Nanobody design against an RNA polymerase sigma-70 region 4 domain-containing protein

Target sequence: MDTVGAELHAFLIQLGKKPDCVSHKTAHYVEHILHLLSADDEETLLHFYGIFGHRQETLKSLADERKISMEELAAQIAKHLRQLAITPEWQMVKNLIHPQ

Starting nanobody (VHH), numbered sequentially rather than by an antibody scheme: QVQLVESGGGPVEAGGSLRLSCAASGRTDDLLEMAWFRQAPGKEREFLSVLDIVLLTASIADSVKGRFTMSRDPAKITVYLQMNGLKPEDTAVYYCAALGFNGNSSDIEDLDKLDWGQGTQVTVSS

Folding the sequences together gives this model.
């Protein structure tokens, strides 16, 4: 379902714009969630969202580096978001951000 | 800065159809969402539809659900609004809007923070 991962997507955008929107402990858990991906896939998300000290890069820039279309990269990012969004780790973090 | 150019408006008979296009150019690299709004004379700008560029998910306002559909060209940053079963009350200027990472807003509903096109007139005769 294309709404799966939407909360995580919105949260990562906010985290990139305002890194201190969550506690250090909550940020640490989010970083661990990203480690569930392969190193290459994690690097893509870190740069797409500009989080955890990484420079934010546009979809086009990342796609060009990887020699794929923007559509293909967007689909990969959406796939990764869906994979992470169904994990118990994300559900726990979600409760920390939005208790109740 | 992103430039948005709407096209495809014009006169149409009630019950007819139109497809609006919005082409994005300039600094399109950071786009997150593109949306359609409309503004009838003397009324506030009304949200119609939004598409997330990453998730490829679309939502559409209840007032036009079943008649209007939003889509995109997979090869470029162009979005469409397919409008079917048009009524005289659909007469308005239709606007394309965009939201990016480097914008001042994280919410498509924060109208002051969006990038806007010039609009295209749709006139539905009875």
């Amino acid at each position: 379902m294309d709404t799966v991962g939407a909360e995580l997507h919105a949260f990562l955008i906010q985290l990139g714009k305002k890194p201190d929107c969550v506690s250090h402990k909550t940020a640490h858990y989010v970083e661990h969630i990203l480690h569930l991906l392969s190193a290459d896939d994690e690097e893509t998300l870190l740069h797409f969202y500009g989080i955890f000290g990484h420079r934010q890069e546009t979809l086009k820039s990342l796609a060009d580096e990887r020699k794929i279309s923007m559509e293909e990269l967007a689909a990969q990012i959406a796939k990764h978001l869906r994979q992470l969004a169904i994990t118990p780790e994300w559900q726990m973090v979600k409760n920390l951000i939005h208790p109740q | 800065q992103v430039q948005l150019v709407e096209s495809g408006g014009g006169p149409v008979e009630a019950g007819g159809s139109l497809r609006l296009s919005c082409a994005a150019s300039g600094r399109t690299d950071d786009l997150l969402e593109m949306a359609w709004f409309r503004q009838a004379p003397g009324k506030e700008r009304e949200f119609l539809s939004v598409l997330d560029i990453v998730l490829l998910t679309a939502s559409i306002a209840d007032s036009v659900k079943g008649r209007f559909t939003m889509s995109r060209d997979p090869a470029k940053i162009t979005v469409y609004l397919q409008m079917n079963g048009l009524k005289p009350e659909d007469t308005a200027v239709y606007y394309c809007a965009a939201l990016g990472f480097n914008g001042n807003s994280s919410d498509i509903e924060d109208l002051d923070k969006l990038d806007w096109g010039q609009g295209t007139q749709v006139t539905v005769s009875s």

All structures and effects described here are model-based predictions, and none has been tested in an experiment.

Trial 1. L55->E/L56->S was computed against the reference (the best design so far, here the starting nanobody) and came out negative for binding. The mutations replaced adjacent hydrophobic side chains in CDR2 with an acidic one and a small polar one. Neither design could be placed on the target with confidence, so no contact accounted for the drop. The starting design remained the reference.

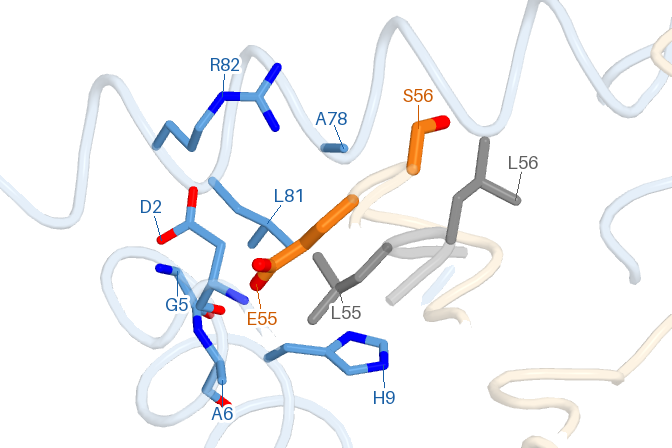
Binder mutations L55->E/L56->S, with old side chains in gray, new ones in orange, and target residues including A6, H9, A78 and L81 in blue. These views use one predicted model apiece and draw its polar contacts as dashes; a bond that most other predictions lack is treated as absent in the text.

Trial 2. When D52->N/V54->H was put into the binder, predicted affinity for the target fell. This removed a negative charge from CDR2 and exchanged a small branched side chain for a polar ring. The binding position was uncertain both before and after, leaving the cause unclear, and the pair was dropped.

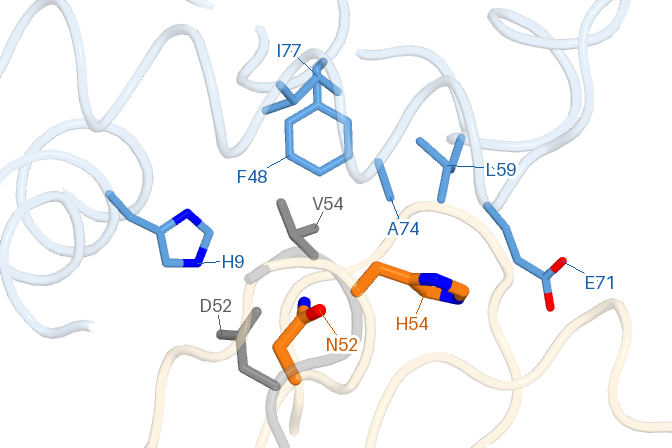
Binder D52->N/V54->H with target H9, F48, L59 and I77.

Trial 3. With D52->T/F101->M in the binder, the predicted binding verdict worsened. Position 52 in CDR2 lost its charge, and position 101 in CDR3 traded a rigid aromatic ring for a flexible hydrophobic chain. Again there was no reliable pose to interpret, and neither mutation was kept.

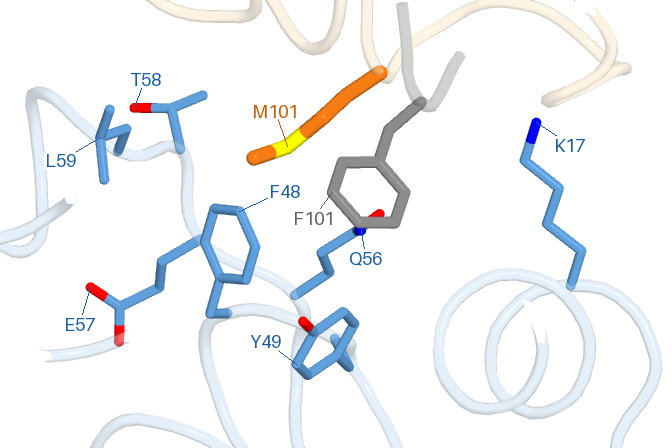
Binder F101->M with target K17, F48, Y49 and Q56.

Trial 4. V54->M/T57->V on the binder sent modelled binding down relative to the reference. Both mutations were in CDR2, one lengthening a hydrophobic side chain and the other replacing a hydroxyl with a methyl group. The added nonpolar surface did not settle the binder on the target, and the reference stayed as it was.

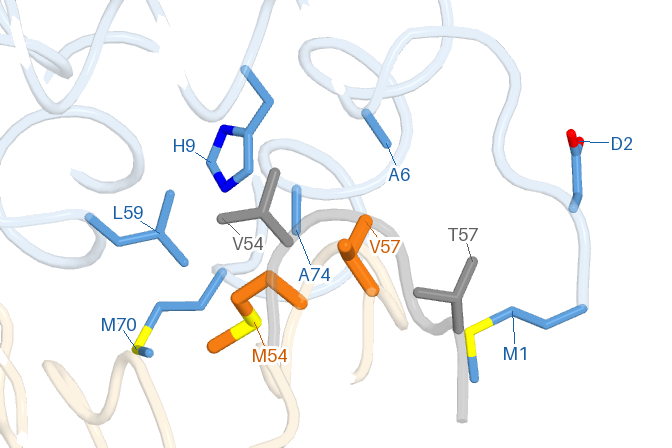
Binder V54->M/T57->V with target A6, H9, L59 and A74.

Trial 5. Model output for L32->W/F101->E showed impaired binding to the target. The pair put a bulky ring into CDR1 and an acid in place of the CDR3 phenylalanine. With the complex still poorly defined, neither change could be tied to an interaction, and both were discarded.

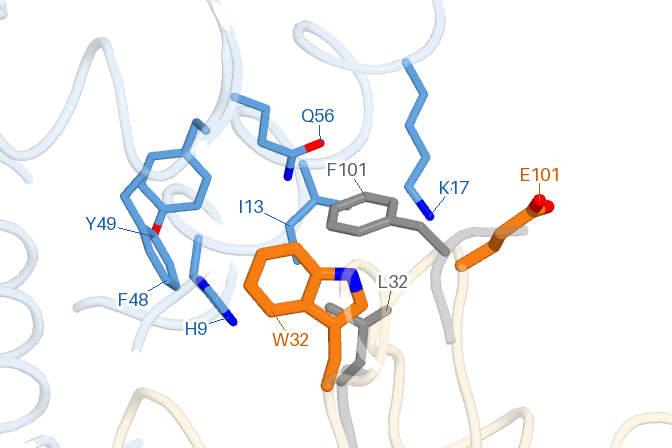
Binder L32->W/F101->E with target H9, I13, K17 and Y49, the old binder laid onto the new pose.

Trial 6. Computed against the reference, D30->T/T57->R was negative for binding. Removing an acid from CDR1 and adding an arginine to CDR2 made the binder's net charge less negative. No trustworthy pose emerged to explain the result, and the starting design was retained.

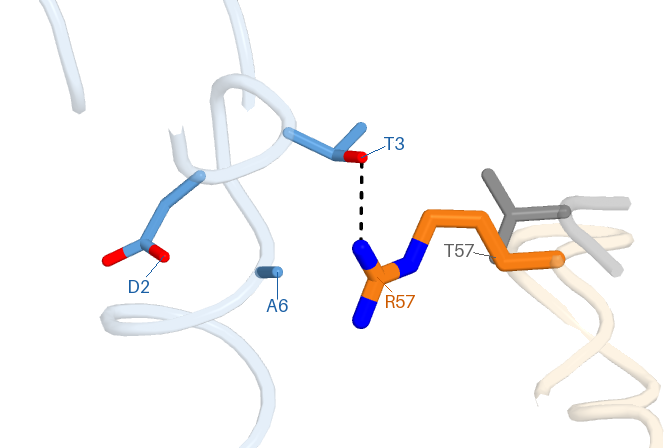
Binder T57->R with target D2, T3 and A6.

Trial 7. Putting F101->W into the binder raised its predicted affinity. Where the phenylalanine design had no dependable pose, this one had a defined interface, with W101 of CDR3 packed against target I13, K17, Y49 and Q56. The larger indole ring probably spanned these residues better than a phenyl ring could, meeting an aliphatic side chain, an aromatic ring and the hydrocarbon stem of a lysine at once. As the only mutation, it could be credited with the gain, and the variant became the reference.

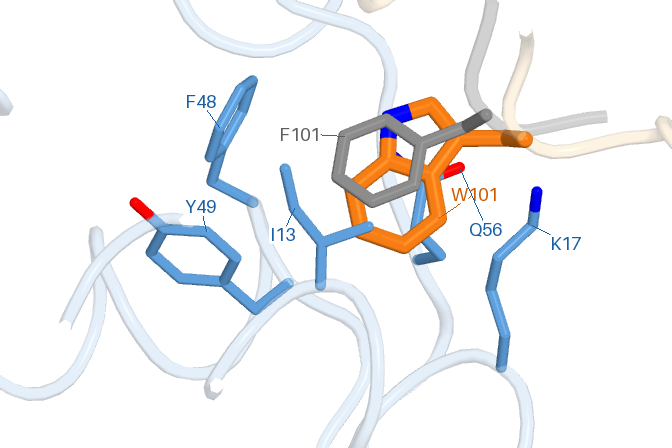
Binder F101->W with target I13, K17, F48, Y49 and Q56.

Trial 8. For D52->L/W101->F, the predicted verdict was that binding worsened sharply. In the reference, binder D52 hydrogen-bonded to target H9, which a leucine side chain cannot do. Returning to phenylalanine also took away the indole that lay against target I13, K17, Y49 and Q56. The variant had no convincing pose. The reversal at 101 might have been enough to cause this, so the cost of losing D52 remained unknown. The reference kept both residues.

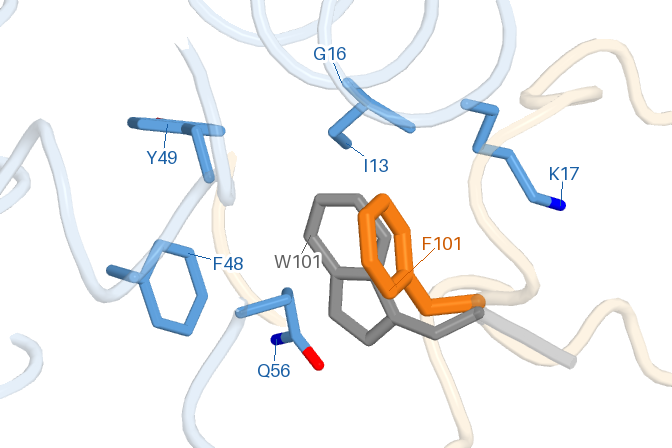
Binder D52->L/W101->F with target I13, K17, Y49 and Q56, the variant laid onto the earlier design's pose.

Trial 9. W101->Y/G103->W on the binder took predicted binding far below the reference. Tyrosine kept position 101 aromatic but offered a smaller ring to the patch around target I13 and Y49. Binder G103, which had only grazed target K17, gained a very large side chain and lost the backbone freedom of glycine. Either change could have disrupted the fit of CDR3, and the pose became uncertain. A tryptophan elsewhere in the loop did not make up for the changes, and the pair was rejected.

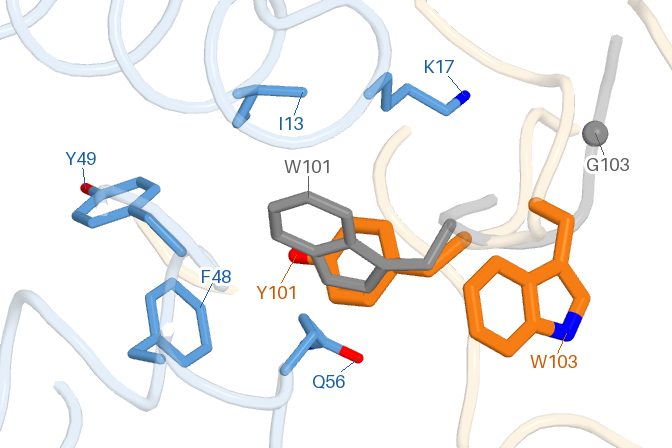
Binder W101->Y/G103->W with target I13, K17, F48 and Y49, the variant laid onto the earlier design's pose.

Trial 10. The model indicated improved binding for N104->D/S106->I. In CDR3, S106 had just brushed target K17, whereas I106 packed against both K17 and K18. Lysines have long nonpolar stems beneath their charged tips, which an isoleucine can cover better than a serine. Position 104 had no consistent target contact as either asparagine or aspartate. The new packing was therefore the more visible explanation, although the mutations were not tested apart. Both were carried into the new reference.

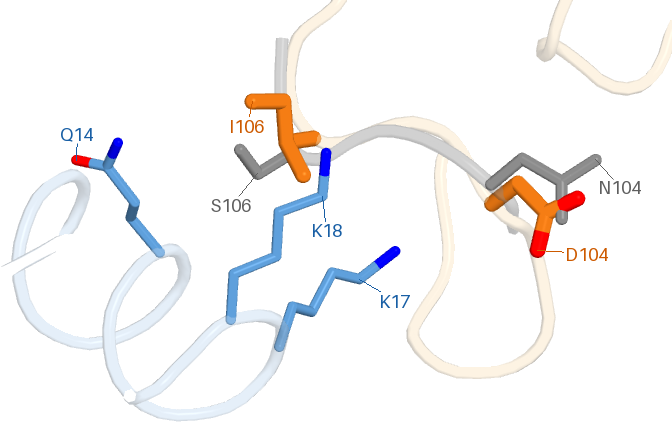
Binder N104->D/S106->I with target Q14, K17 and K18.

Trial 11. The computed effect of D52->Q/L55->K was strongly negative for binding. In the reference, CDR2 met target H9 through the hydrogen bond from D52, while L55 rested on target A6, H9 and A78. Glutamine can form hydrogen bonds but is longer than aspartate and uncharged, and lysine brought a charge to a largely nonpolar spot between helices. The variant could no longer be placed confidently. Either mismatch may have been responsible, and D52 and L55 stayed.

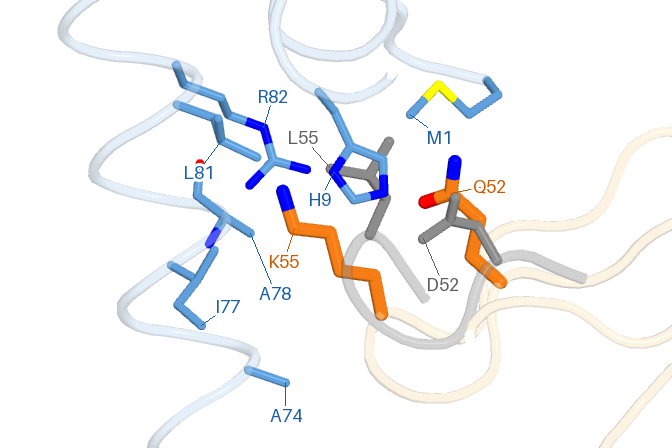
Binder D52->Q/L55->K with target H9, A74, A78 and L81, the variant laid onto the earlier design's pose.

Trial 12. With D29->Q/V54->L in the binder, predicted affinity fell steeply. D29 of CDR1 had lain against target T58, and V54 of CDR2 had nestled among target H9, F48 and I77. The variant lost its well-defined pose. Leucine is hydrophobic like valine but longer and differently branched, so a tight fit at 54 was a plausible cause, though the change at 29 could not be excluded. Neither was adopted.

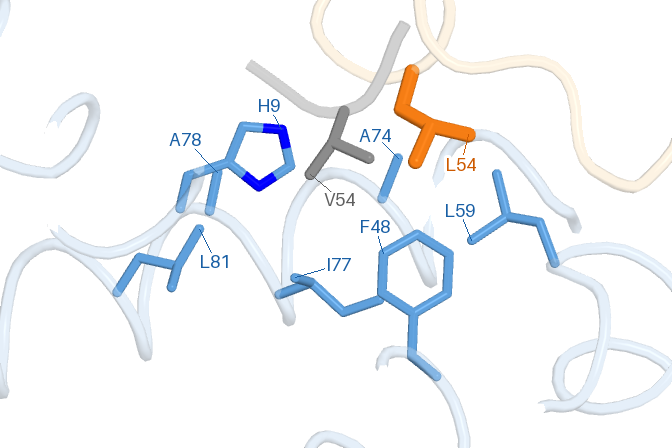
Binder V54->L with target H9, F48, A74 and I77, the variant laid onto the earlier design's pose.

Trial 13. The modelled binding verdict for D30->T/I53->V was worse than for the reference. Both positions were at the margin of the interface. Binder residue 30 in CDR1 made only glancing contact with target T58, and residue 53 in CDR2 with target A74, before and after the change. The contacts did not explain the decline, and the reference was unchanged.

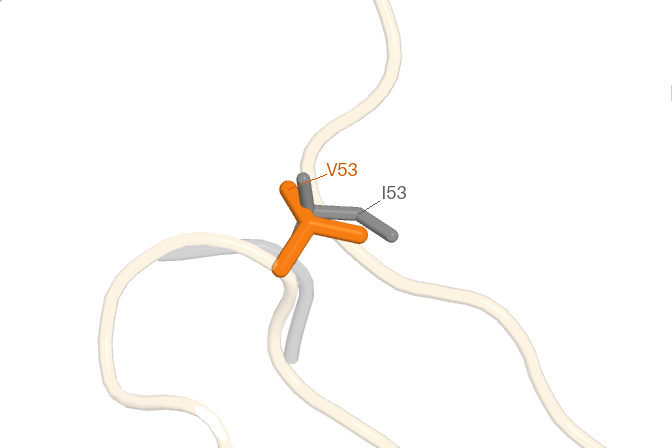
Binder I53->V, with no target residue close enough to be drawn.

Trial 14. G103->R/I106->M on the binder brought predicted binding down. The backbone of binder residue 103 hydrogen-bonded to target K17 as either glycine or arginine, so that bond did not require glycine. At 106, methionine packed on target A10, I13 and Q14 instead of the K17 and K18 that isoleucine had covered, and binder framework residue P74 gained a contact with target E71. These additions did not yield a net benefit. Losing the packing on the lysines, or placing a positive arginine near them, may have outweighed them. The pair was not kept.

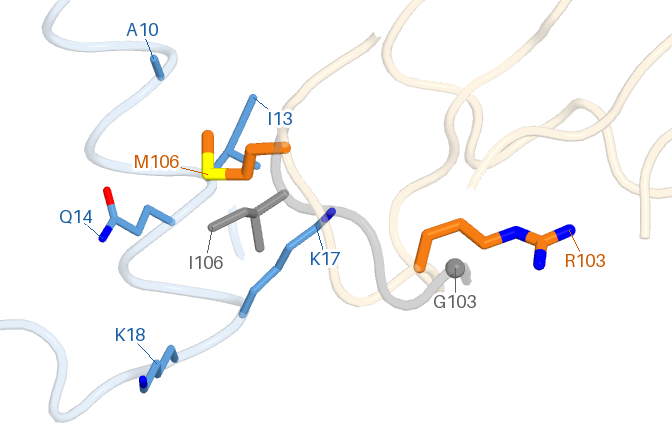
Binder G103->R/I106->M with target A10, I13, Q14, K17 and K18.

Trial 15. Model output for G100->T/S105->A pointed to improved binding. Both CDR3 positions made backbone hydrogen bonds to target K17 before and after, so the gain did not come from a new contact at either. Threonine restricts the backbone more than glycine does and may have helped hold the loop in its bound shape, but this was only an inference, and alanine could have contributed too. The double mutant became the reference.

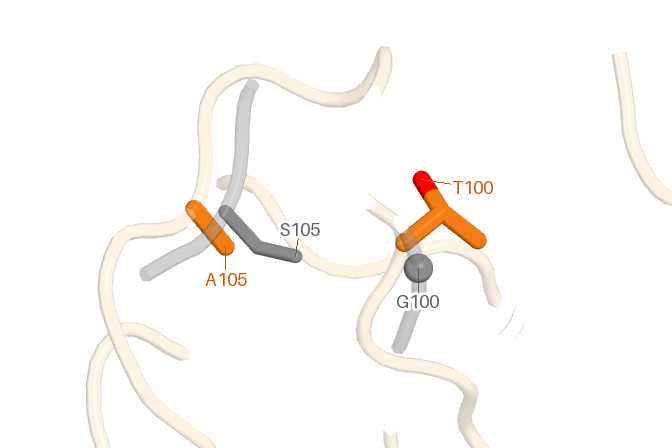
Binder G100->T/S105->A, with no target residue close enough to be drawn.

Trial 16. L56->I/I106->F, computed against this reference, was negative for binding. Binder I106 by now packed on target Q14 and K18, and phenylalanine met the same residues. In CDR2, L56 had no lasting contact, and isoleucine only skimmed target M1. The variant also lost a close approach between binder K113 and target K18, like charges whose separation would ordinarily help. The contacts thus gave no clear reason for the decline, though a flat ring may have fitted less well at 106. Both mutations were set aside.

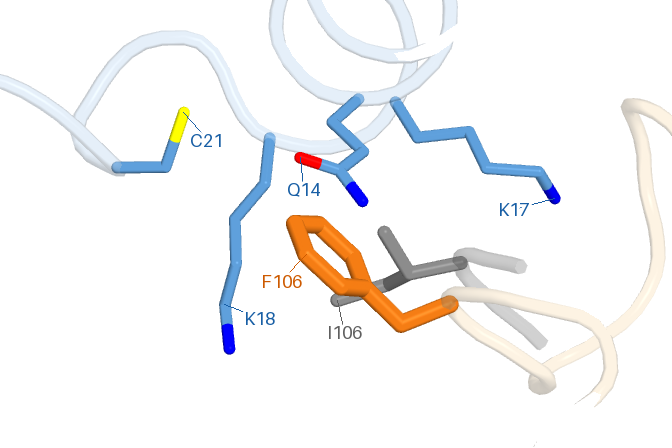
Binder I106->F with target Q14, K17, K18 and C21.

Trial 17. When D29->S/I53->V went into the binder, predicted affinity held about level. Serine packed on target T58 as aspartate had, suggesting that this contact did not need a negative charge. Binder V53 still lightly touched target A74 but no longer reached L59, and binder L55 lost its packing on target A78. These small losses had no clear net effect. With nothing gained, the reference stayed.

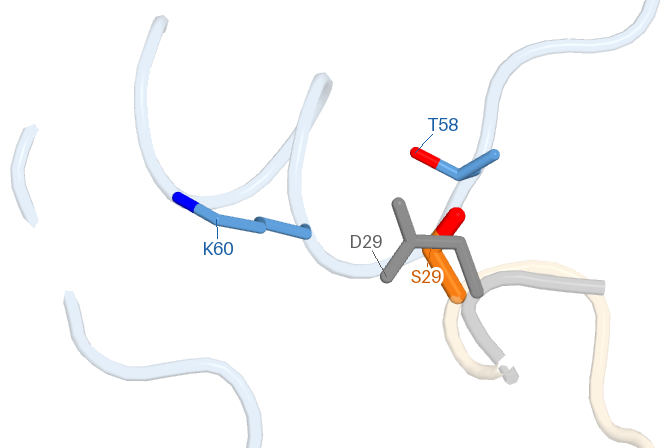
Binder D29->S with target T58 and K60.

Trial 18. The predicted binding verdict improved with I53->V/L56->Q. Binder residue 53 kept its faint contacts with target L59 and A74. Where L56 had made no stable contact, the binder's new glutamine reached lightly to target E71, A74 and A75, a partly charged helix surface that may suit a polar side chain. Contacts shifted elsewhere in CDR2: D52 gained packing on target H9 and V54 on target A78, while L55 lost A78 and T57 lost target M1. Since I53->V had brought no gain with its earlier partners, L56->Q was the likelier contributor, but it was never tested alone. Both mutations were kept.

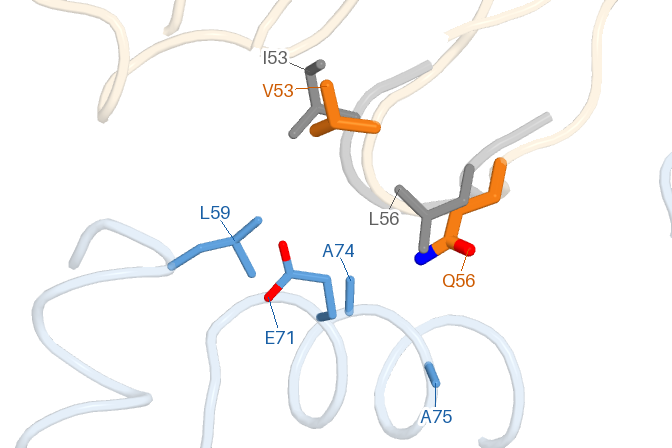
Binder I53->V/L56->Q with target L59, E71, A74 and A75.

The design from trial 18 was the best overall, with far better predicted binding than the start and a confidently modelled interface. It carried I53->V/L56->Q/G100->T/F101->W/N104->D/S105->A/S106->I.

Final sequence: QVQLVESGGGPVEAGGSLRLSCAASGRTDDLLEMAWFRQAPGKEREFLSVLDVVLQTASIADSVKGRFTMSRDPAKITVYLQMNGLKPEDTAVYYCAALTWNGDAIDIEDLDKLDWGQGTQVTVSS

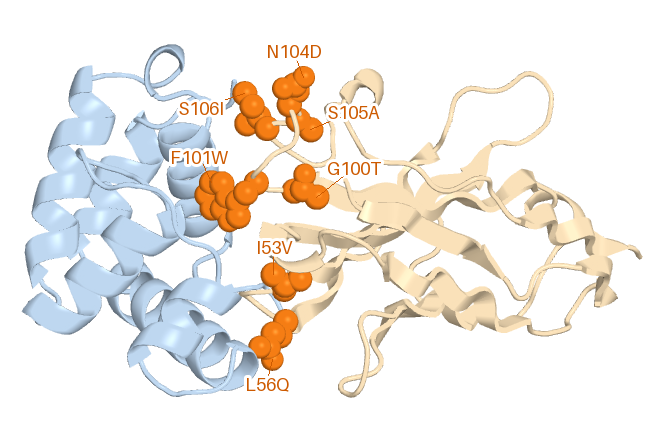
The whole final complex, with the target in pale blue, the binder in pale orange, and side chains that differ from the start as orange spheres.

The predictions favored, above all, tryptophan at binder position 101, which in the final model packed on target I13, K17, F48, Y49 and Q56. No design with another residue there had a confident pose. They also favored a CDR3 shape that let the backbone at 100, 101, 103 and 105 hydrogen-bond to target K17, with threonine at 100, glycine at 103 and alanine at 105 in the best design. At 106, a branched aliphatic isoleucine suited the surface of target Q14 and K18, and variants carrying methionine or phenylalanine fared worse. Binder K113 remained near target K18, a possible repulsion whose cost was not established.

In CDR2, the predictions favored short polar side chains for hydrogen bonding, D52 to target H9 and T57 to target T3, alongside aliphatic ones for packing. The compact V54 sat among target H9, F48, I77 and A78, and L55 lay on target A6 and H9. A polar glutamine suited the interface edge at binder position 56. CDR1 added L32 against target I13 and D29 against target T58 and K60, with serine apparently tolerated at 29. The changes to avoid, on the evidence of paired mutations only, were replacing D52, enlarging V54, putting a charge at 55, and adding a large or positive side chain at 103.